# Fitting a nanobody to a bacterial BMC domain protein

A leucine on a helix, flanked by two small alanines, marks the site on this target, a bacterial microcompartment (BMC) domain protein. Around it lie a tyrosine, several polar side chains and a strand.

Target sequence: MPLKTPMFKAPDLTIQPEAFAGLEVSGIPRGLVCLDALVKKAASRIVLANPVSPGKFLILIDGTVAEVEESLLEAERIAGDQLIDRFFLPFAHSQLEAGVFGLTNVKSDDSLGIVECATTCAGIRSCDAALKASEVQLLVIHLSAGIGGKCWYAFAGELYDVQASVLAATNAIDQGGKLLGSEIIPAPHPEFLESLGLG

Starting nanobody: QVQLQESGGGLVEAGGSLRLSCLGSGLTFSLKVMGWFRQAPGKEREFVASINVSGGPTNYADSVKGRFTISRDNAKNTVYLQMSSLKPEDTAVYYCAGLGSRGRAVWGQGTQVTVSS

Numbering is sequential along each chain and follows no antibody scheme. Every structure and outcome here is a prediction, and nothing has been measured.

At the start, that leucine, target Leu167, meets the binder's framework Phe37 and Leu99 of CDR3, the third binding loop. Each step edits the best binder so far, called the reference.

## 1. Asn52→Leu

Problem: Asn52 in CDR2 grazes target Gln163. What does a nonpolar leucine do here?

Solution: It is predicted to weaken binding. The variant cannot be placed reliably on the target, so contacts offer no explanation.

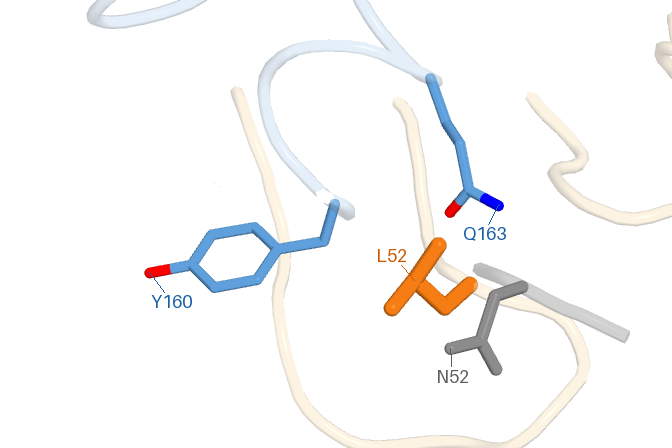
Asn52→Leu beside target Tyr160 and Gln163, with the old side chain gray, the new one orange and target residues blue. Here and below, any dashes link polar atoms that lie close in one sampled model; some don't hold up in repeat predictions, and the text doesn't count them.

## 2. Pro57→Ile and Gly98→Met

Problem: Pro57 in CDR2 rests on target Tyr160, and Gly98 in CDR3 brushes target Leu167. How do larger hydrophobic residues fare?

Solution: The pair gives a predicted loss. The pose is uncertain, and neither edit can be blamed alone.

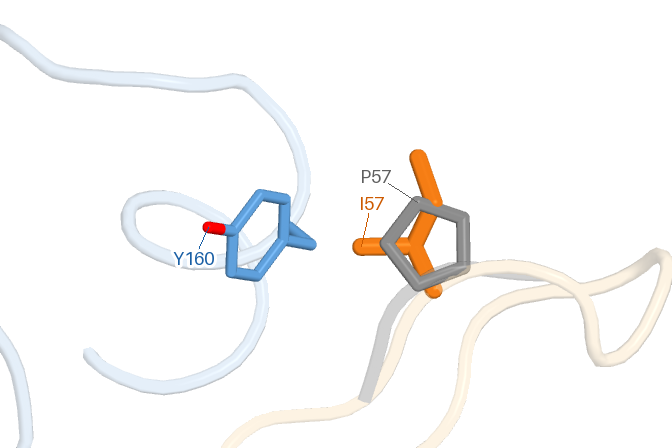
Pro57→Ile near target Tyr160, overlaid on the reference pose.

## 3. Gly35→Phe

Problem: Gly35 in CDR1 just reaches target Leu167. What follows from adding an aromatic ring?

Solution: The variant is expected to be a weaker binder. No dependable pose emerges, though the ring may simply lack room.

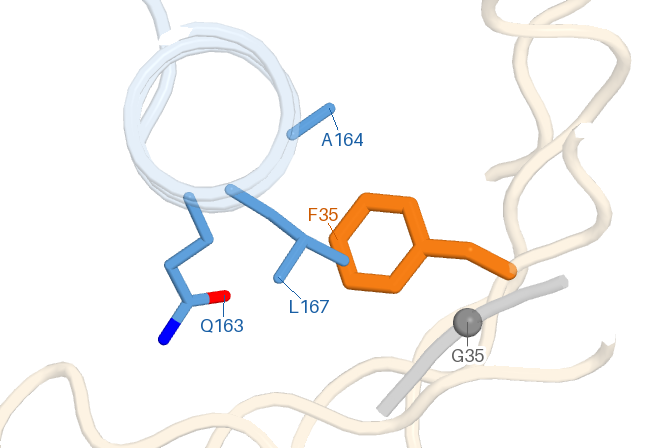
Gly35→Phe with target Gln163, Ala164 and Leu167.

## 4. Gly35→Leu and Ala97→Arg

Problem: Gly35 and CDR3's Ala97 both skim target Leu167. What happens when one becomes hydrophobic and the other charged?

Solution: The predicted effect is negative, with no trustworthy pose. Crowding or a buried charge could be responsible.

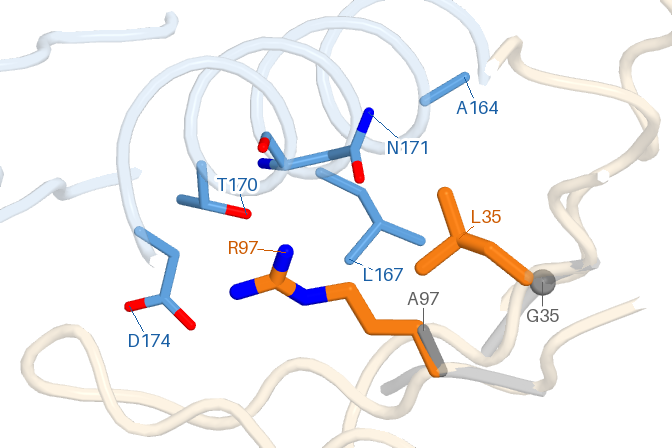
Gly35→Leu and Ala97→Arg near target Leu167, Asn171 and Asp174, overlaid on the reference pose.

## 5. Gly103→Asn

Problem: Gly103 in CDR3 makes a backbone hydrogen bond to target Ser182. What does an amide side chain change?

Solution: It is predicted to strengthen binding greatly, and this design becomes the reference. Asn103 keeps the bond and settles against target Ser182 and Ile184, while binder Arg104 gains a hydrogen bond to the backbone of target Leu180. Fuller contact with the strand probably anchors the loop.

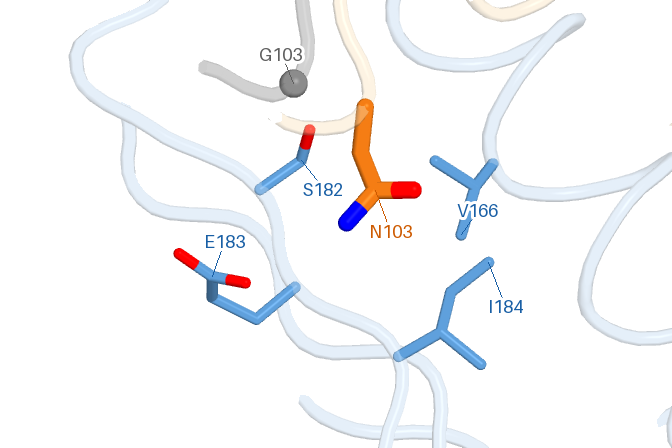
Gly103→Asn with target Ser182, Glu183 and Ile184.

## 6. Pro57→Ser and Leu99→Met

Problem: Pro57 lies against target Tyr160, and Leu99 against target Gln163, Val166 and Leu167. How do more flexible residues compare?

Solution: They are inferior by the score. Ser57 has no lasting contact, and Met99 keeps only target Val166 and Leu167. Binder Val33 trades target Leu167 for Ala164, and the backbone bonds involving target Ser182 and Leu180 disappear. CDR3 may have shifted, though either edit could contribute.

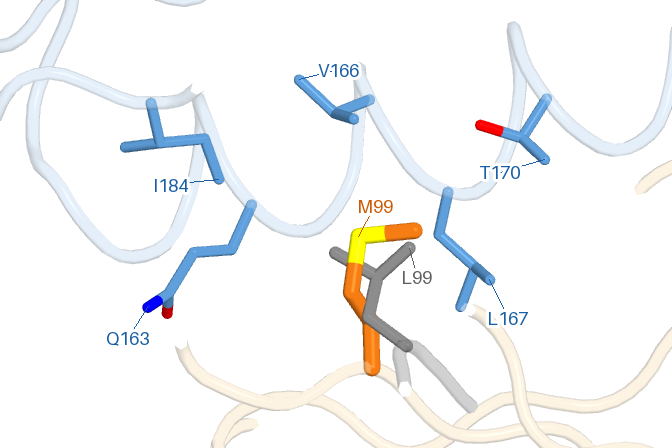
Leu99→Met with target Gln163, Val166 and Leu167.

## 7. Gly98→Glu

Problem: Gly98 makes faint contact with target Leu167. What is the effect of an acidic side chain?

Solution: The result is a large predicted loss. The pose is unresolved, but the position may need glycine's small size or backbone freedom.

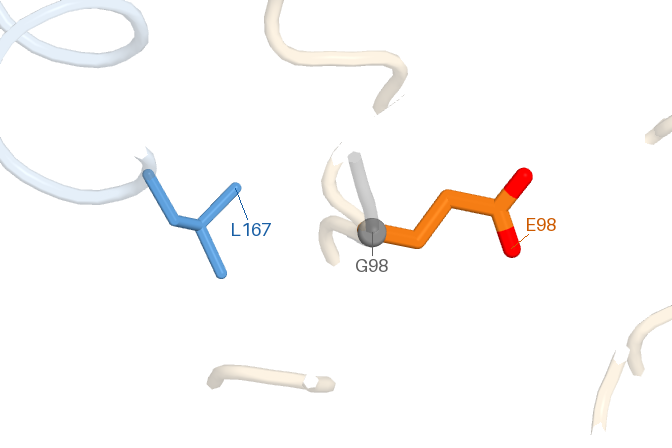
Gly98→Glu beside target Leu167.

## 8. Lys32→Met and Arg102→Gly

Problem: Lys32 in CDR1 brushes target Gln163, and Arg102 in CDR3 grazes target Ser182. What if both positive charges go?

Solution: This is expected to be a much weaker binder. Without a reliable pose or separate edits, the cause stays open.

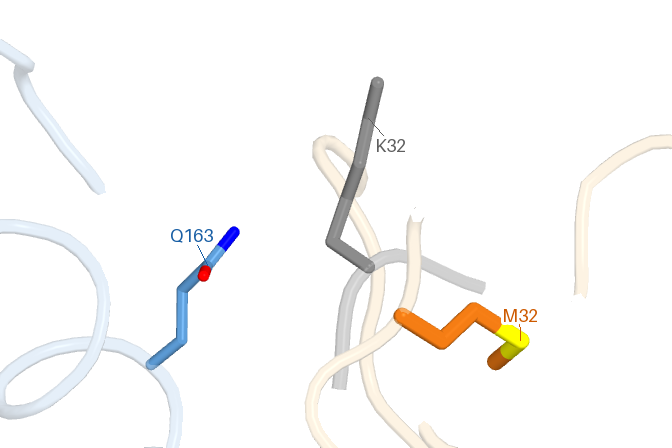
Lys32→Met beside target Gln163.

## 9. Arg102→Ser and Arg104→Gln

Problem: Arg102 skims target Ser182, while Arg104 leans on target Leu179 and hydrogen-bonds to the backbone of target Leu180. How do neutral polar residues fare?

Solution: They bring a predicted gain, and both enter the reference. Neither holds a steady target contact, although binder Val33 now meets target Ala164. The contacts do not readily explain the gain, which belongs to the pair.

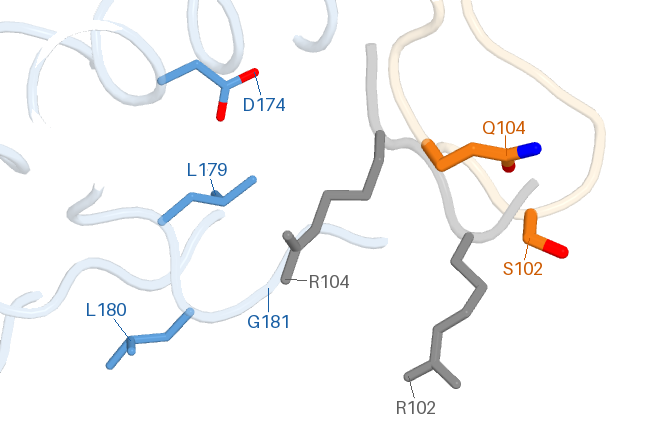
Arg102→Ser and Arg104→Gln with target Asp174, Leu179 and Leu180.

## 10. Gly98→Leu

Problem: Gly98 still lightly touches target Leu167. What comes of offering one leucine to another?

Solution: The predicted effect is strongly negative, and the placement is uncertain. Since glutamate also loses here, size or backbone shape seems a likelier cause than charge.

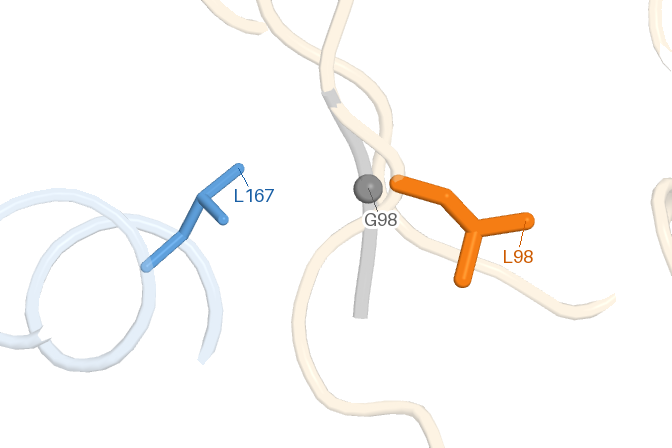
Gly98→Leu near target Leu167, overlaid on the reference pose.

## 11. Pro57→Gly

Problem: The Pro57 ring sits against target Tyr160. What happens without it?

Solution: The design is expected to be a stronger binder and becomes the reference. Gly57 hardly reaches the tyrosine, and binder Asn59 takes over from Val33 in contacting target Ala164. A freer backbone may let CDR2 settle more comfortably.

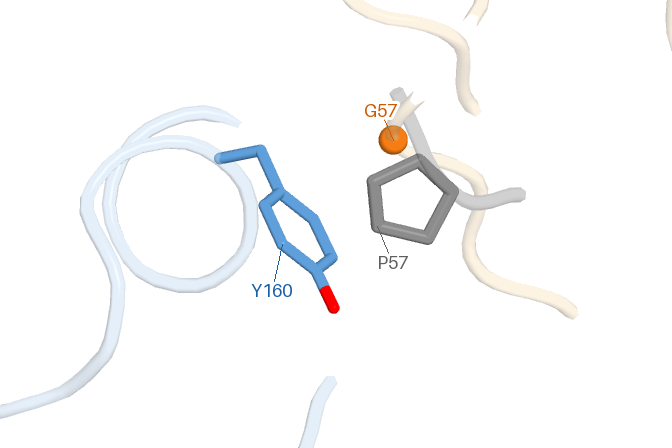
Pro57→Gly beside target Tyr160.

## 12. Ser50→Tyr

Problem: Ser50 in CDR2 just reaches target Ala164. How does a large aromatic residue compare?

Solution: It is far inferior by the score. Tyr50 presses against the alanine and other contacts appear, but binder Val33, Phe47 and Asn59 lose target Leu167, Ala168 and Ser134, respectively. The ring probably displaces its neighbours.

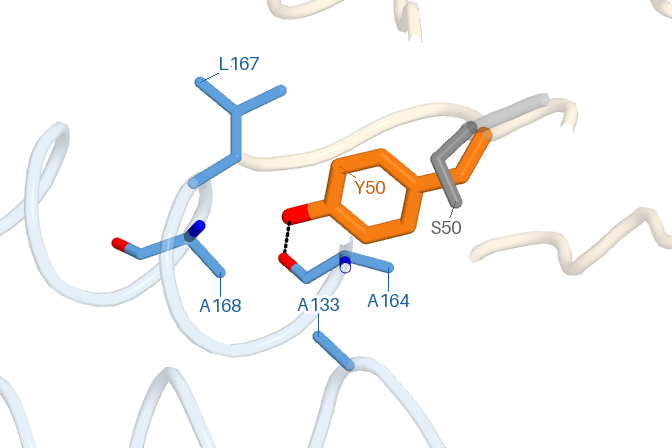
Ser50→Tyr with target Ala133, Ala164, Leu167 and Ala168.

## 13. Leu99→Ile

Problem: Leu99 nestles against target Val166 and Leu167. What does moving its branch point do?

Solution: The edit is predicted to weaken binding sharply. Ile99 keeps target Leu167 but exchanges Val166 for Gln163. Binder Phe47 loses target Ala168, and binder Asn103 loses its bond to the backbone of target Ser182. Branching nearer the backbone apparently spoils the fit.

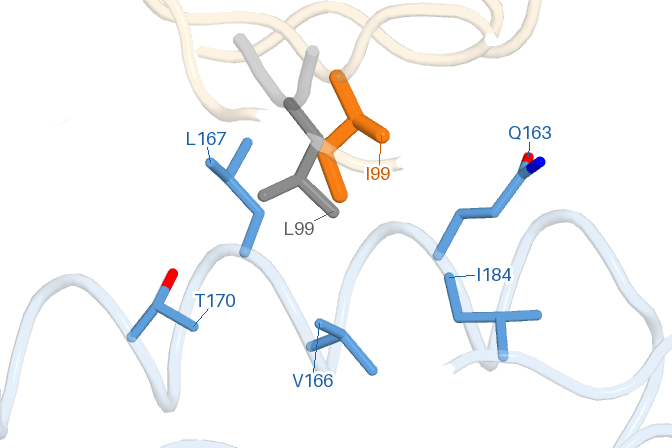
Leu99→Ile with target Gln163, Val166 and Leu167.

## 14. Asn59→Met

Problem: Asn59 in CDR2 contacts target Ser134 and Ala164 and hydrogen-bonds to target Asp161. How does methionine serve here?

Solution: A large predicted loss follows. Met59 retains only target Ser134, and binder Asn103 loses hydrogen bonds to target Ser182 and Glu183. Methionine cannot donate a hydrogen bond to the aspartate, which likely accounts for part of the loss.

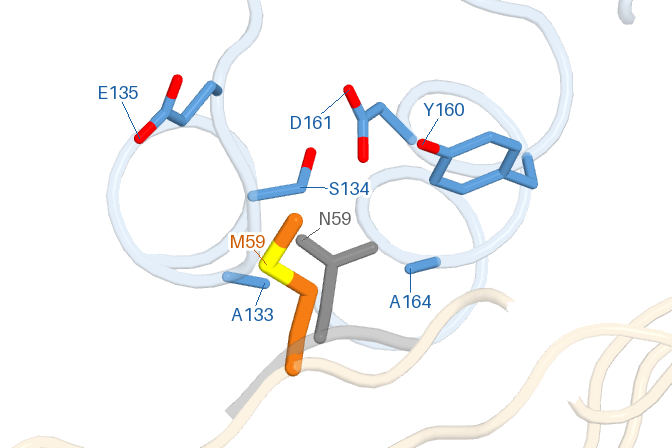
Asn59→Met with target Ser134, Asp161 and Ala164.

## 15. Ser50→Asn and Ala97→Leu

Problem: Ser50 grazes target Ala164, and Ala97 brushes target Leu167. What if both grow?

Solution: The variant is expected to be a far weaker binder. Its pose is unreliable, so crowding against the helix is only a guess.

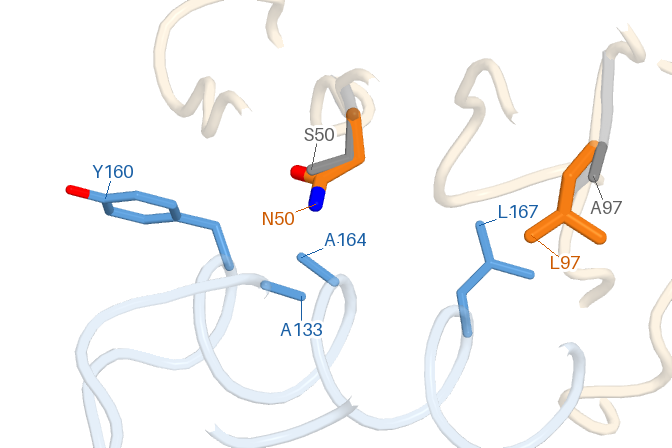
Ser50→Asn and Ala97→Leu near target Ala164 and Leu167, overlaid on the reference pose.

## 16. Gly98→Ala and Asn103→Ser

Problem: Gly98 skims target Leu167. Asn103 rests on target Ser182 and hydrogen-bonds to its backbone and to target Glu183. What do two modest size changes bring?

Solution: Their predicted effect is strongly negative. Ala98 has no stable contact, and binder Val33 loses target Leu167. Ser103 bonds to target Ser182 through both backbone and side chain, but not to Glu183. Either the added methyl or the lost amide could be responsible.

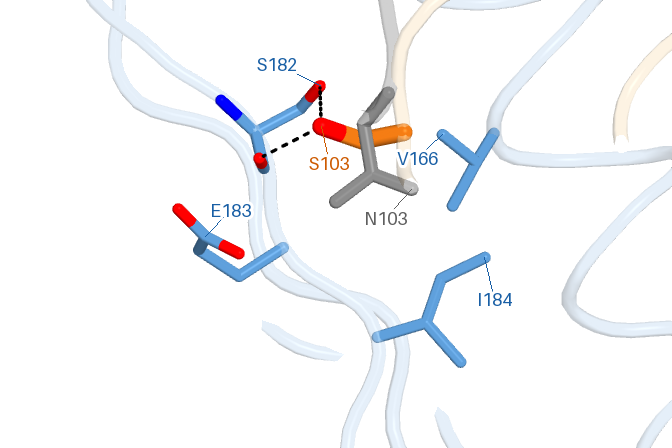
Asn103→Ser with target Ser182, Glu183 and Ile184.

## 17. Ser50→Thr

Problem: Ser50 lightly touches target Ala164. What does one extra methyl group do?

Solution: Predicted binding is about unchanged, so the reference stays. Thr50 fits against the alanine while binder Phe47 loses target Ala168, and the two changes may cancel.

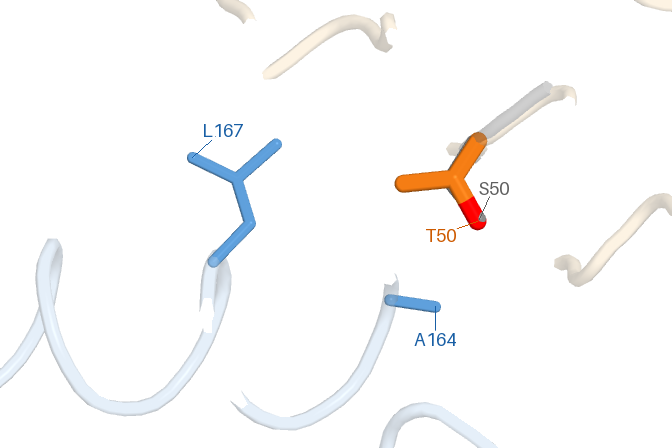
Ser50→Thr with target Ala164 and Leu167.

## What this target wants

The best design carries Pro57→Gly, Arg102→Ser, Gly103→Asn and Arg104→Gln. It is expected to be a much stronger binder than the start, and its interface is modelled with confidence.

Final sequence: QVQLQESGGGLVEAGGSLRLSCLGSGLTFSLKVMGWFRQAPGKEREFVASINVSGGGTNYADSVKGRFTISRDNAKNTVYLQMSSLKPEDTAVYYCAGLGSSNQAVWGQGTQVTVSS

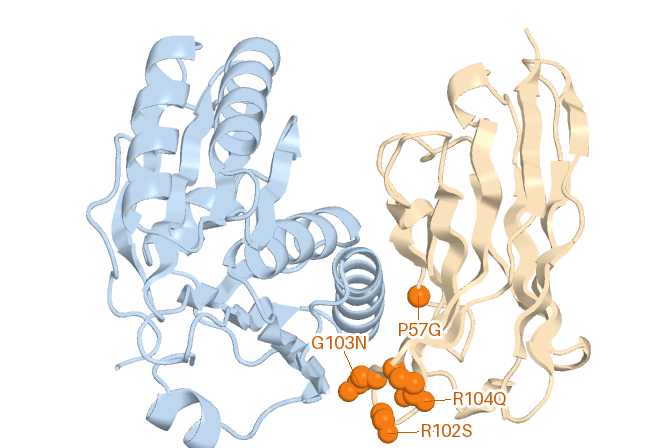
The final complex, with the target pale blue, the binder pale orange and side chains that differ from the start as orange spheres.

The predictions favor a closely fitted hydrophobic centre, with binder Val33, Phe37 and Leu99 around target Leu167 and binder Phe47 over target Ala133 and Ala168. At position 99 they prefer leucine even to its isomer. Binder Arg45 and Trp107, never edited, hold target Asn171, and binder Asn52 rests on target Tyr160.

Around that centre, they favor short amides able to form hydrogen bonds: binder Asn59 facing target Asp161, and binder Asn103 facing target Ser182 and Glu183. They also favor glycine at binder position 57 and, taken together, serine at 102 and glutamine at 104.

They disfavor filling apparent gaps beside the helix with bulk. Binder positions 35 and 98 do best as glycine, and position 50 accepts serine or threonine but suffers with tyrosine. Larger residues at 97 appear only in losing pairs, so the case for keeping that alanine is less direct.